# Antibody substitutions against a homeodomain-like protein

The target is a homeodomain-like domain-containing protein from Bacilli.

Target sequence: MFPYRLILELQGEEERSLRSIAAMTHHSRQKVTEVIRLAEKRGLKCPLDEEMTDPWIEDFLYPEKKLEASGRHVIDFDYYRKMMPT

Starting antibody Fv: VH: EVQLQQSGPELVKPGASVKMSCKASGYVSITDLINWVKQSHGKSLEWIGRILPVLGPTFYNQKFKGKATLTVDKSSRTAHMELRSLTSADSALYFCVRMPEVDDPKPSYWGQGTTVTVSS VL: DILLTQSPAILSVSPGERVSFSCRASQSIRKYLHWYQQRTNGSPRLVIKYASTLESGIPSRFSGSGSGTDFTLSINSVESEDIADYYCQQSRQSPYTFGGGTKLEIK

Backbone model:
């Protein structure tokens, strides 16, 4: 599972640099920056509640991933639009 | 042109619970959030929390944990807020709100509000 | 929690005058400050977002300025339709909080 919670805690609680976080988590600086920026944009800030696990954070920041994993949209899913194209 | 339609006023007894609804009309993005705000008599505004309606993740103001529960009914595409253990302090006007997000061109909206009156 | 203090509680001006509303935060909220207008018996509506960005559909006589802790909403020529309560709200950190409001009256 992508380490969303660890990344956000390293930035928000330990105040690590983006380069340091990318090195510590073994992910690109670009992806780490994307997650941190999106969390700030949508108001997900430290301290994080116990229930905010990596799956919870993924659903909150990237709801399209869960919708794509469920397959093609049926008529009822047309009501919701992806924020980003597939 | 998104509008938030809220359920009608509630007159309830102390100790009871109430559940109100908020339904968006028009365009809804999968990233849209529904916030809830309490306006007390005397114009005080308090943020209760918010929910991502497409999947259900919630944030709460710690002050309202245990008082308010935010849910979504995906089949009716309706967000709900339940207030439990009502007291006279819970008598207020409750709004559902689409608040601004960074770099989001979509307009923000407030519902018309749901009045809750708690009386013996 | 971040406290937002609005002053004065009441502004009373003549039509056509410039008016300014003050909002002061208890700690830096950078640009994460929004202004709402609420007319009598109405719902609030967003007028300024992120300190200085005018919301779509809001008259250009409204403007916002400030960052950090001190913020100002201005109306450069007040009209009778501007009679309302005005609230600031911060989204820098949870919980989001509102100021106590400033009432605009026309003499």
């Amino acid at each position: 599972m992508f380490p969303y919670r660890l990344i956000l805690e390293l930035q928000g609680e330990e105040e690590r640099s983006l380069r340091s976080i990318a090195a510590m988590t073994h992910h690109s600086r670009q992806k780490v920056t994307e997650v941190i920026r999106l969390a700030e944009k949508r108001g997900l800030k430290c301290p994080l509640d116990e229930e905010m696990t990596d799956p919870w954070i993924e659903d909150f920041l990237y709801p399209e991933k869960k919708l794509e994993a469920s397959g093609r949209h049926v008529i009822d899913f047309d009501y919701y639009r992806k924020m980003m194209p597939t | 042109e998104v509008q938030l339609q809220q359920s009608g006023p509630e007159l309830v007894k102390p100790g009871a619970s109430v559940k109100m609804s908020c339904k968006a009309s028009g365009y809804v993005s999968i990233t849209d959030l529904i916030n809830w705000v309490k306006q007390s008599h005397g114009k005080s505004l308090e943020w209760i929390g918010r929910i991502l309606p497409v999947l259900g993740p919630t944030f709460y103001n710690q002050k309202f944990k245990g008082k308010a529960t935010l849910t979504v009914d995906k089949s009716s595409r309706t967000a709900h807020m339940e207030l439990r253990s009502l007291t006279s302090a819970d008598s207020a006007l409750y709004f559902c709100v689409r608040m601004p997000e960074v770099d989001d061109p979509k307009p923000s909206y407030w519902g018309q509000g749901t009045t809750v009156t708690v009386s013996s | 929690d971040i406290l937002l203090t609005q002053s004065p509680a009441i502004l009373s001006v003549s039509p056509g005058e410039r008016v300014s509303f003050s909002c002061r935060a208890s700690q830096s909220i950078r640009k994460y400050l929004h202004w709402y207008q609420q007319r009598t018996n109405g719902s609030p509506r967003l007028v300024i977002k992120y300190a200085s960005t005018l919301e779509s559909g809001i008259p250009s006589r409204f403007s916002g300025s400030g960052s950090g802790t001190d913020f100002t909403l201005s109306i450069n020529s007040v009209e009778s339709e501007d009679i309302a309560d005005y609230y600031c709200q911060q989204s820098r950190q949870s919980p989001y909080t509102f100021g106590g409001g400033t009432k605009l009256e026309i003499k």

Every structure and binding outcome here is computed rather than measured.

## CDR-H2 and target W56 and F60

The predicted interface for heavy-chain L52Y (numbered sequentially along each chain) is likely far worse than that of the starting sequence. L52 rests against target F60 and P63, whereas the tyrosine design has no reliable pose. The larger ring may not fit there. The start remains the parent sequence, the best so far and the base for further substitutions.

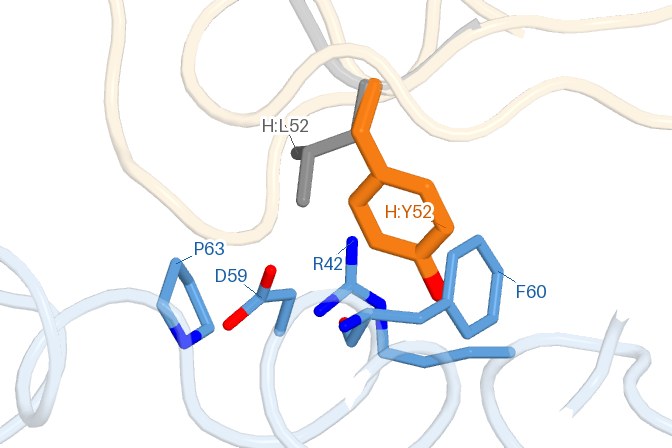
Heavy-chain L52Y overlaid on the parent pose, with the old side chain gray, the new one orange and target R42, D59, F60 and P63 blue. The close-ups each come from a single predicted structure, whose polar contacts are dashed; only those that persist from model to model count as bonds in the text.

In the presence of heavy-chain T58F, predicted binding appears greatly diminished. T58 only grazes target E51 and W56, yet phenylalanine leaves the docking uncertain. Such slight contacts do not explain the loss, though the ring might disturb the loop.

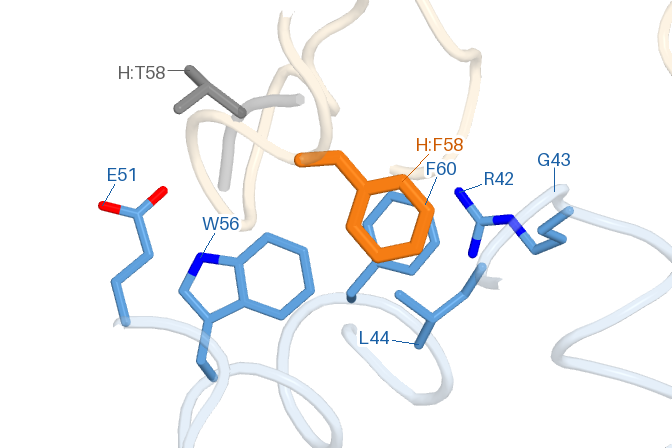
Heavy-chain T58F overlaid on the parent pose, near target E51, W56 and F60.

## CDR-L3 and the heavy-chain loops

The light-chain R92E variant, modelled in complex with the target, is seemingly a stronger binder. In CDR-L3, R92 makes a backbone hydrogen bond to target K45 but places two positive charges together. Glutamate forms a salt bridge instead, plausibly relieving that repulsion. Elsewhere, heavy-chain R77 gains packing and a salt bridge with target D76, while light-chain R30 comes near the like-charged K45. This design becomes the parent sequence.

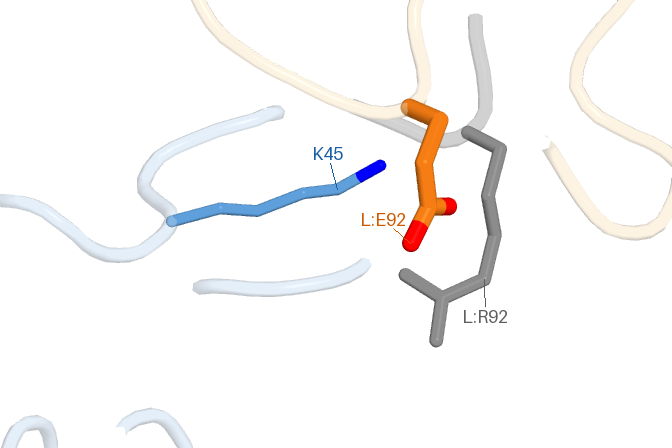
Light-chain R92E beside target K45.

The computed interface for heavy-chain L33A/V54G is likely much poorer than that of the parent sequence. L33 in CDR-H1 contacts target F60, and V54 in CDR-H2 contacts target L67. With both trimmed, no dependable complex emerges. Lost hydrophobic packing is a reasonable explanation, but the two effects cannot be separated.

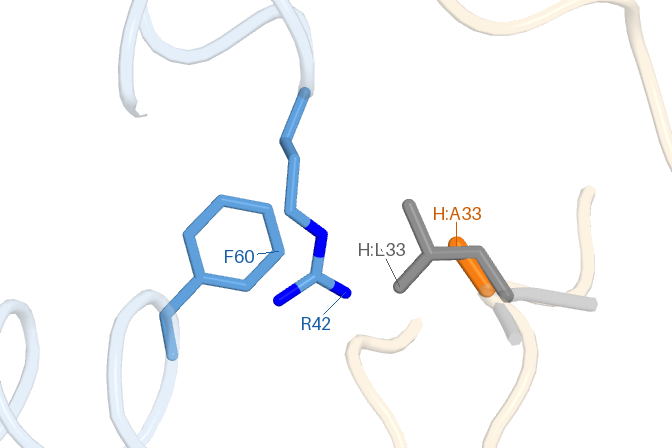
Heavy-chain L33A overlaid on the parent pose, with target R42 and F60.

With heavy-chain V28I and light-chain E92Y, predicted binding appears essentially unaffected. V28 in CDR-H1 has no lasting contact, and isoleucine merely brushes target D78. Y92 trades the salt bridge to target K45 for a backbone hydrogen bond. Unless the substitutions offset each other, the earlier gain may owe more to removing arginine than to forming the bridge. Neither is kept.

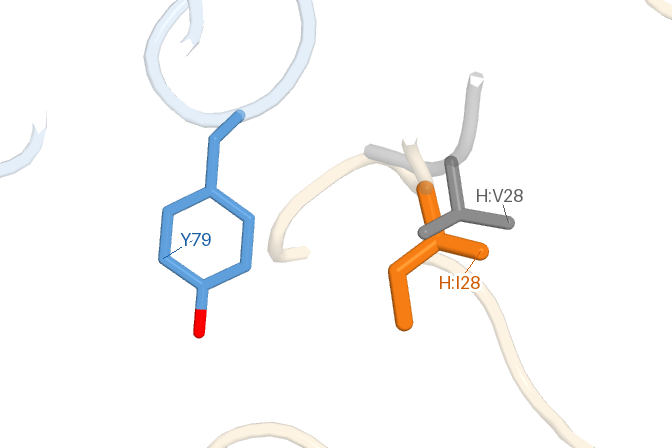
Heavy-chain V28I near target Y79, with the parent overlaid on the new pose.

## Heavy-chain positions around target F60

Modelled with the target, the heavy-chain P57S variant is seemingly a far weaker binder. P57 in CDR-H2 lies against target W56, D59 and F60, and the serine design cannot be placed with confidence. A small polar side chain probably covers this largely aromatic helix face poorly.

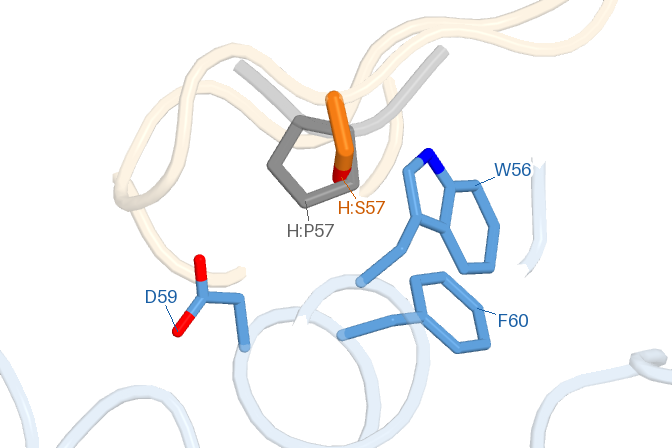
Heavy-chain P57S overlaid on the parent pose, with target W56, D59 and F60.

The predicted interface for heavy-chain L52E is likely far worse than that of the parent sequence. Leucine's packing against target F60 and P63 gives way to an uncertain pose. Burying a carboxylate against these nonpolar residues would presumably be costly.

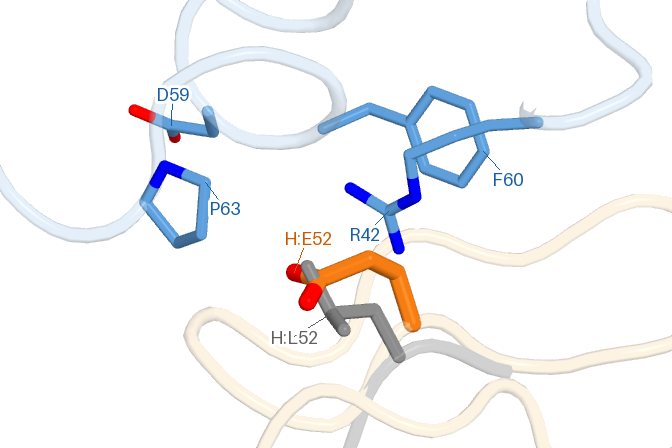
Heavy-chain L52E overlaid on the parent pose, with target R42, D59, F60 and P63.

In the presence of heavy-chain L33F, computed binding appears sharply diminished. Leucine contacts target F60, while phenylalanine yields no trustworthy arrangement. Both are hydrophobic, so size or shape seems to matter here.

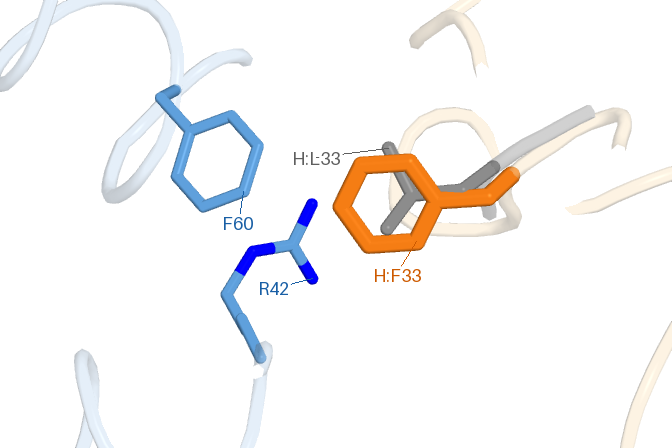
Heavy-chain L33F with target R42 and F60.

The heavy-chain P57L variant, modelled in the complex, is seemingly a stronger binder. Leucine meets the same target residues as proline, W56, D59 and F60, and its longer nonpolar side chain may cover them more fully, consistent with the loss for serine. The pose also shifts: heavy-chain V102 gains a backbone hydrogen bond to target K41, light-chain Y32 settles against target E40, and heavy-chain R77 stops packing against target D76. P57L joins R92E in the parent sequence.

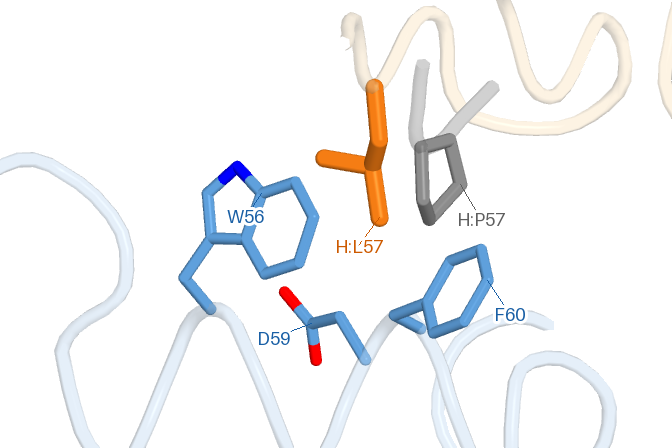
Heavy-chain P57L with target W56, D59 and F60.

On this background, the predicted interface for heavy-chain L52E is again likely far worse than that of the parent sequence. This time glutamate stays against target F60, as leucine does, while heavy-chain I30 loses contact with target E64. Touching F60 seems insufficient, probably because the ring cannot replace the water a charged group gives up.

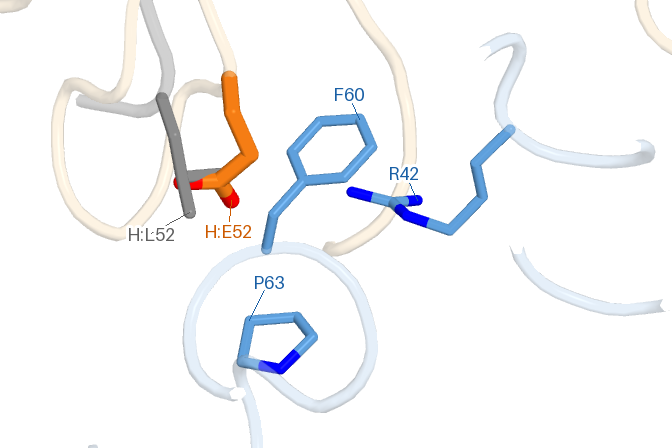
Heavy-chain L52E with target R42, F60 and P63.

## The flanks near target K45 and L67

With heavy-chain L55I and light-chain Y32H, predicted binding appears greatly diminished. In CDR-H2, I55 keeps leucine's contacts with target D59, P63 and K66 and adds L67. In CDR-L1, H32 hydrogen-bonds to target E40 and K45, whereas tyrosine bonds to E40 and packs against both. The pose moves, bringing heavy-chain L52 against target P63. Lost tyrosine packing or isoleucine's branching could be responsible, but the contacts do not settle it.

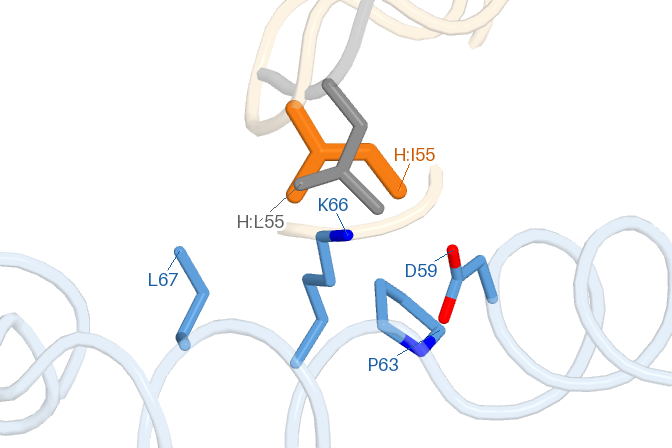
Heavy-chain L55I with target D59, P63, K66 and L67.

The modelled heavy-chain L33D/L55P variant is seemingly a much weaker binder. The parent's L33 touches target F60 and its L55 touches target D59, P63 and K66, but this design finds no convincing pose. Aspartate brings charge to a nonpolar contact and proline constrains the backbone, so either could be at fault.

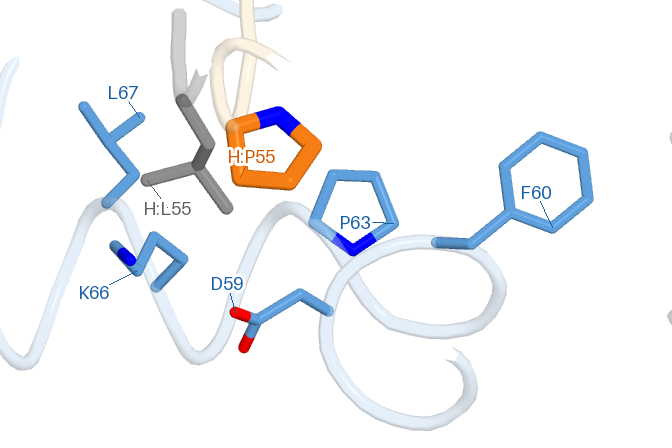
Heavy-chain L55P with target D59, F60, P63, K66 and L67.

The computed interface for heavy-chain P105R with light-chain E92Y is likely about equal to that of the parent sequence. Position 105 in CDR-H3 makes no persistent contact as either residue. Y92 loses the salt bridge and only skims target K45, while light-chain R30 no longer sits near that charge. The bridge again looks dispensable, and the parent sequence stays.

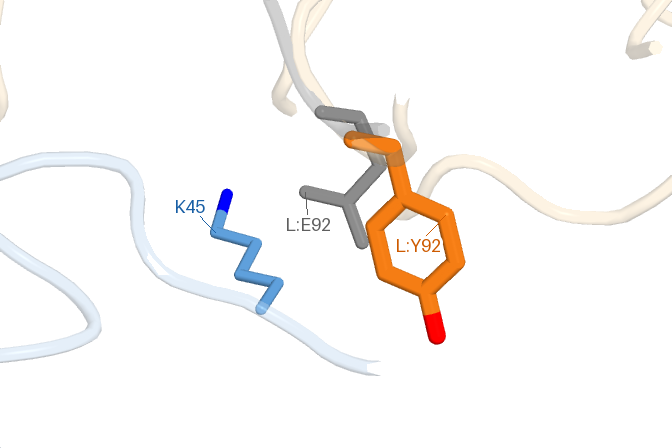
Light-chain E92Y beside target K45.

In the presence of heavy-chain I30V/V102A, predicted binding appears about unchanged. As the pose shifts, position 30 in CDR-H1 keeps target E64 and exchanges L67 for Y80. A102 in CDR-H3 still leans on target K41 but lacks valine's backbone hydrogen bond. These sites seem to tolerate smaller nonpolar residues, at least together. Neither substitution is carried forward.

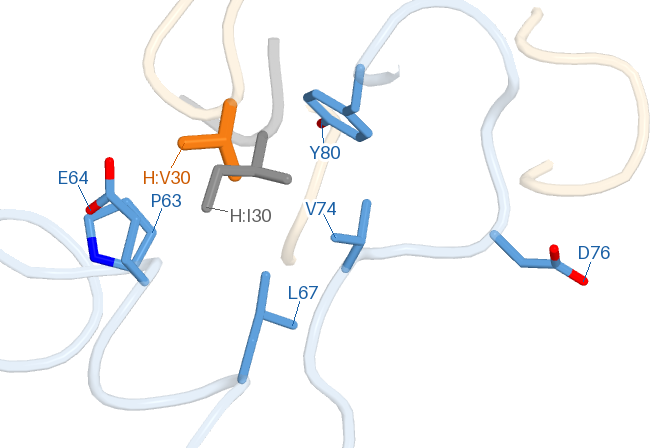
Heavy-chain I30V with target P63, E64, L67 and Y80.

## CDR-H2 and CDR-L3

The heavy-chain L52I variant, modelled with the target, is seemingly a far weaker binder. Leucine contacts target F60, but its isomer gives no reliable pose. Taken with tyrosine and glutamate, this suggests that the site depends on leucine's shape as well as its nonpolar character.

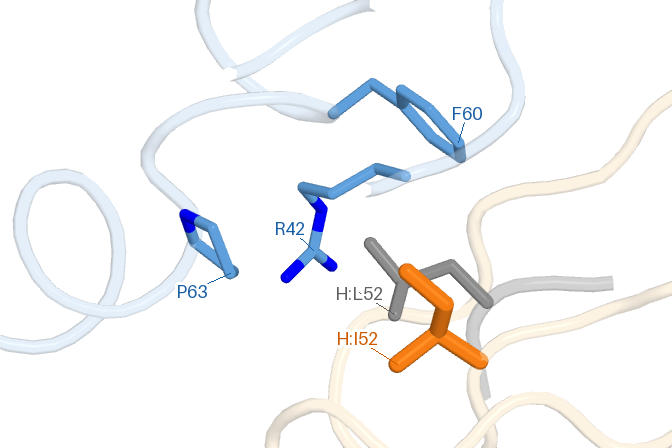
Heavy-chain L52I with target R42, F60 and P63.

The predicted interface for heavy-chain P53L with light-chain P95Y is likely better than that of the parent sequence. Neither proline holds a steady target contact, nor does L53, but Y95 reaches target P47, whose ring suits an aromatic partner. In the shifted pose, light-chain E92 gains a backbone hydrogen bond to target K45, and light-chain S94 bonds to the backbone of target G43 and K45. Heavy-chain T31 loses its backbone hydrogen bond to target R42, and heavy-chain R50 and L52 stop packing against target G43 and F60, respectively. The new light-chain contacts may explain the gain, although P53L could help by reshaping CDR-H2. Both substitutions are kept.

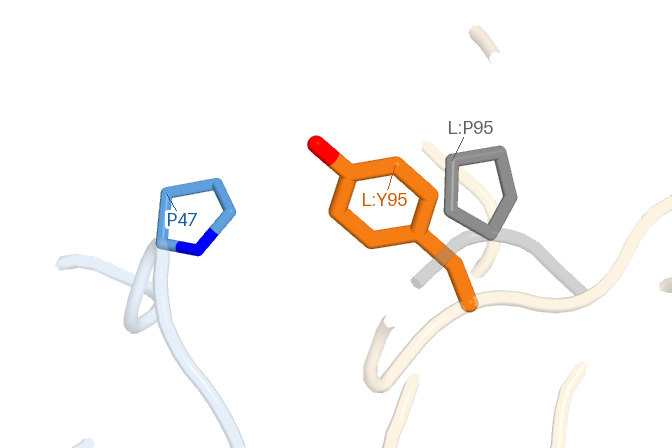
Light-chain P95Y beside target P47.

## The whole interface

The best design carries heavy-chain P53L/P57L and light-chain R92E/P95Y. Its interface is modelled with confidence, and its predicted binding is far better than that of the start.

Final sequence: VH: EVQLQQSGPELVKPGASVKMSCKASGYVSITDLINWVKQSHGKSLEWIGRILLVLGLTFYNQKFKGKATLTVDKSSRTAHMELRSLTSADSALYFCVRMPEVDDPKPSYWGQGTTVTVSS VL: DILLTQSPAILSVSPGERVSFSCRASQSIRKYLHWYQQRTNGSPRLVIKYASTLESGIPSRFSGSGSGTDFTLSINSVESEDIADYYCQQSEQSYYTFGGGTKLEIK

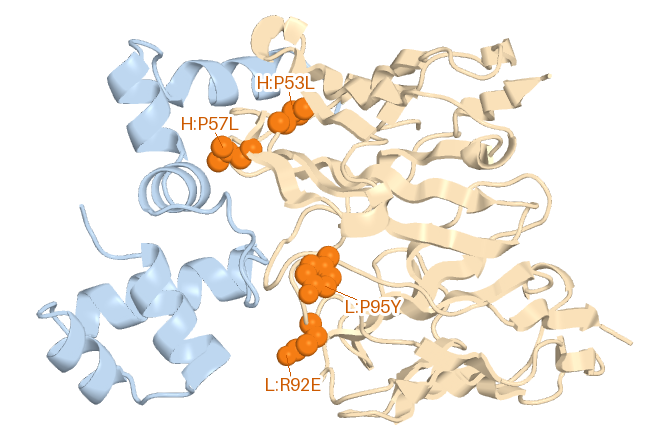
The final complex, with the target pale blue, the binder pale orange and side chains that differ from the start as orange spheres.

The predictions favor hydrophobic heavy-chain side chains across the target's helical surface from W56 to L67: leucine at 33, 55 and 57, alongside V54 and the unvaried F59. They also favor leucine at heavy-chain 52 over every replacement tried, although it no longer packs against target F60 in the final pose.

Along target E40 to P47, they favor glutamate over arginine at light-chain 92, with tyrosine apparently tolerated. Light-chain Y32 by target E40 and Y95 by target P47 also look useful, on evidence from paired substitutions only. Heavy-chain 28, 30, 102 and 105 seem more permissive.

The predictions argue against a positive charge at light-chain 92, charged or small polar residues facing target F60, aromatic rings at heavy-chain 33, 52 or 58, and trimming heavy-chain 33 and 54 together.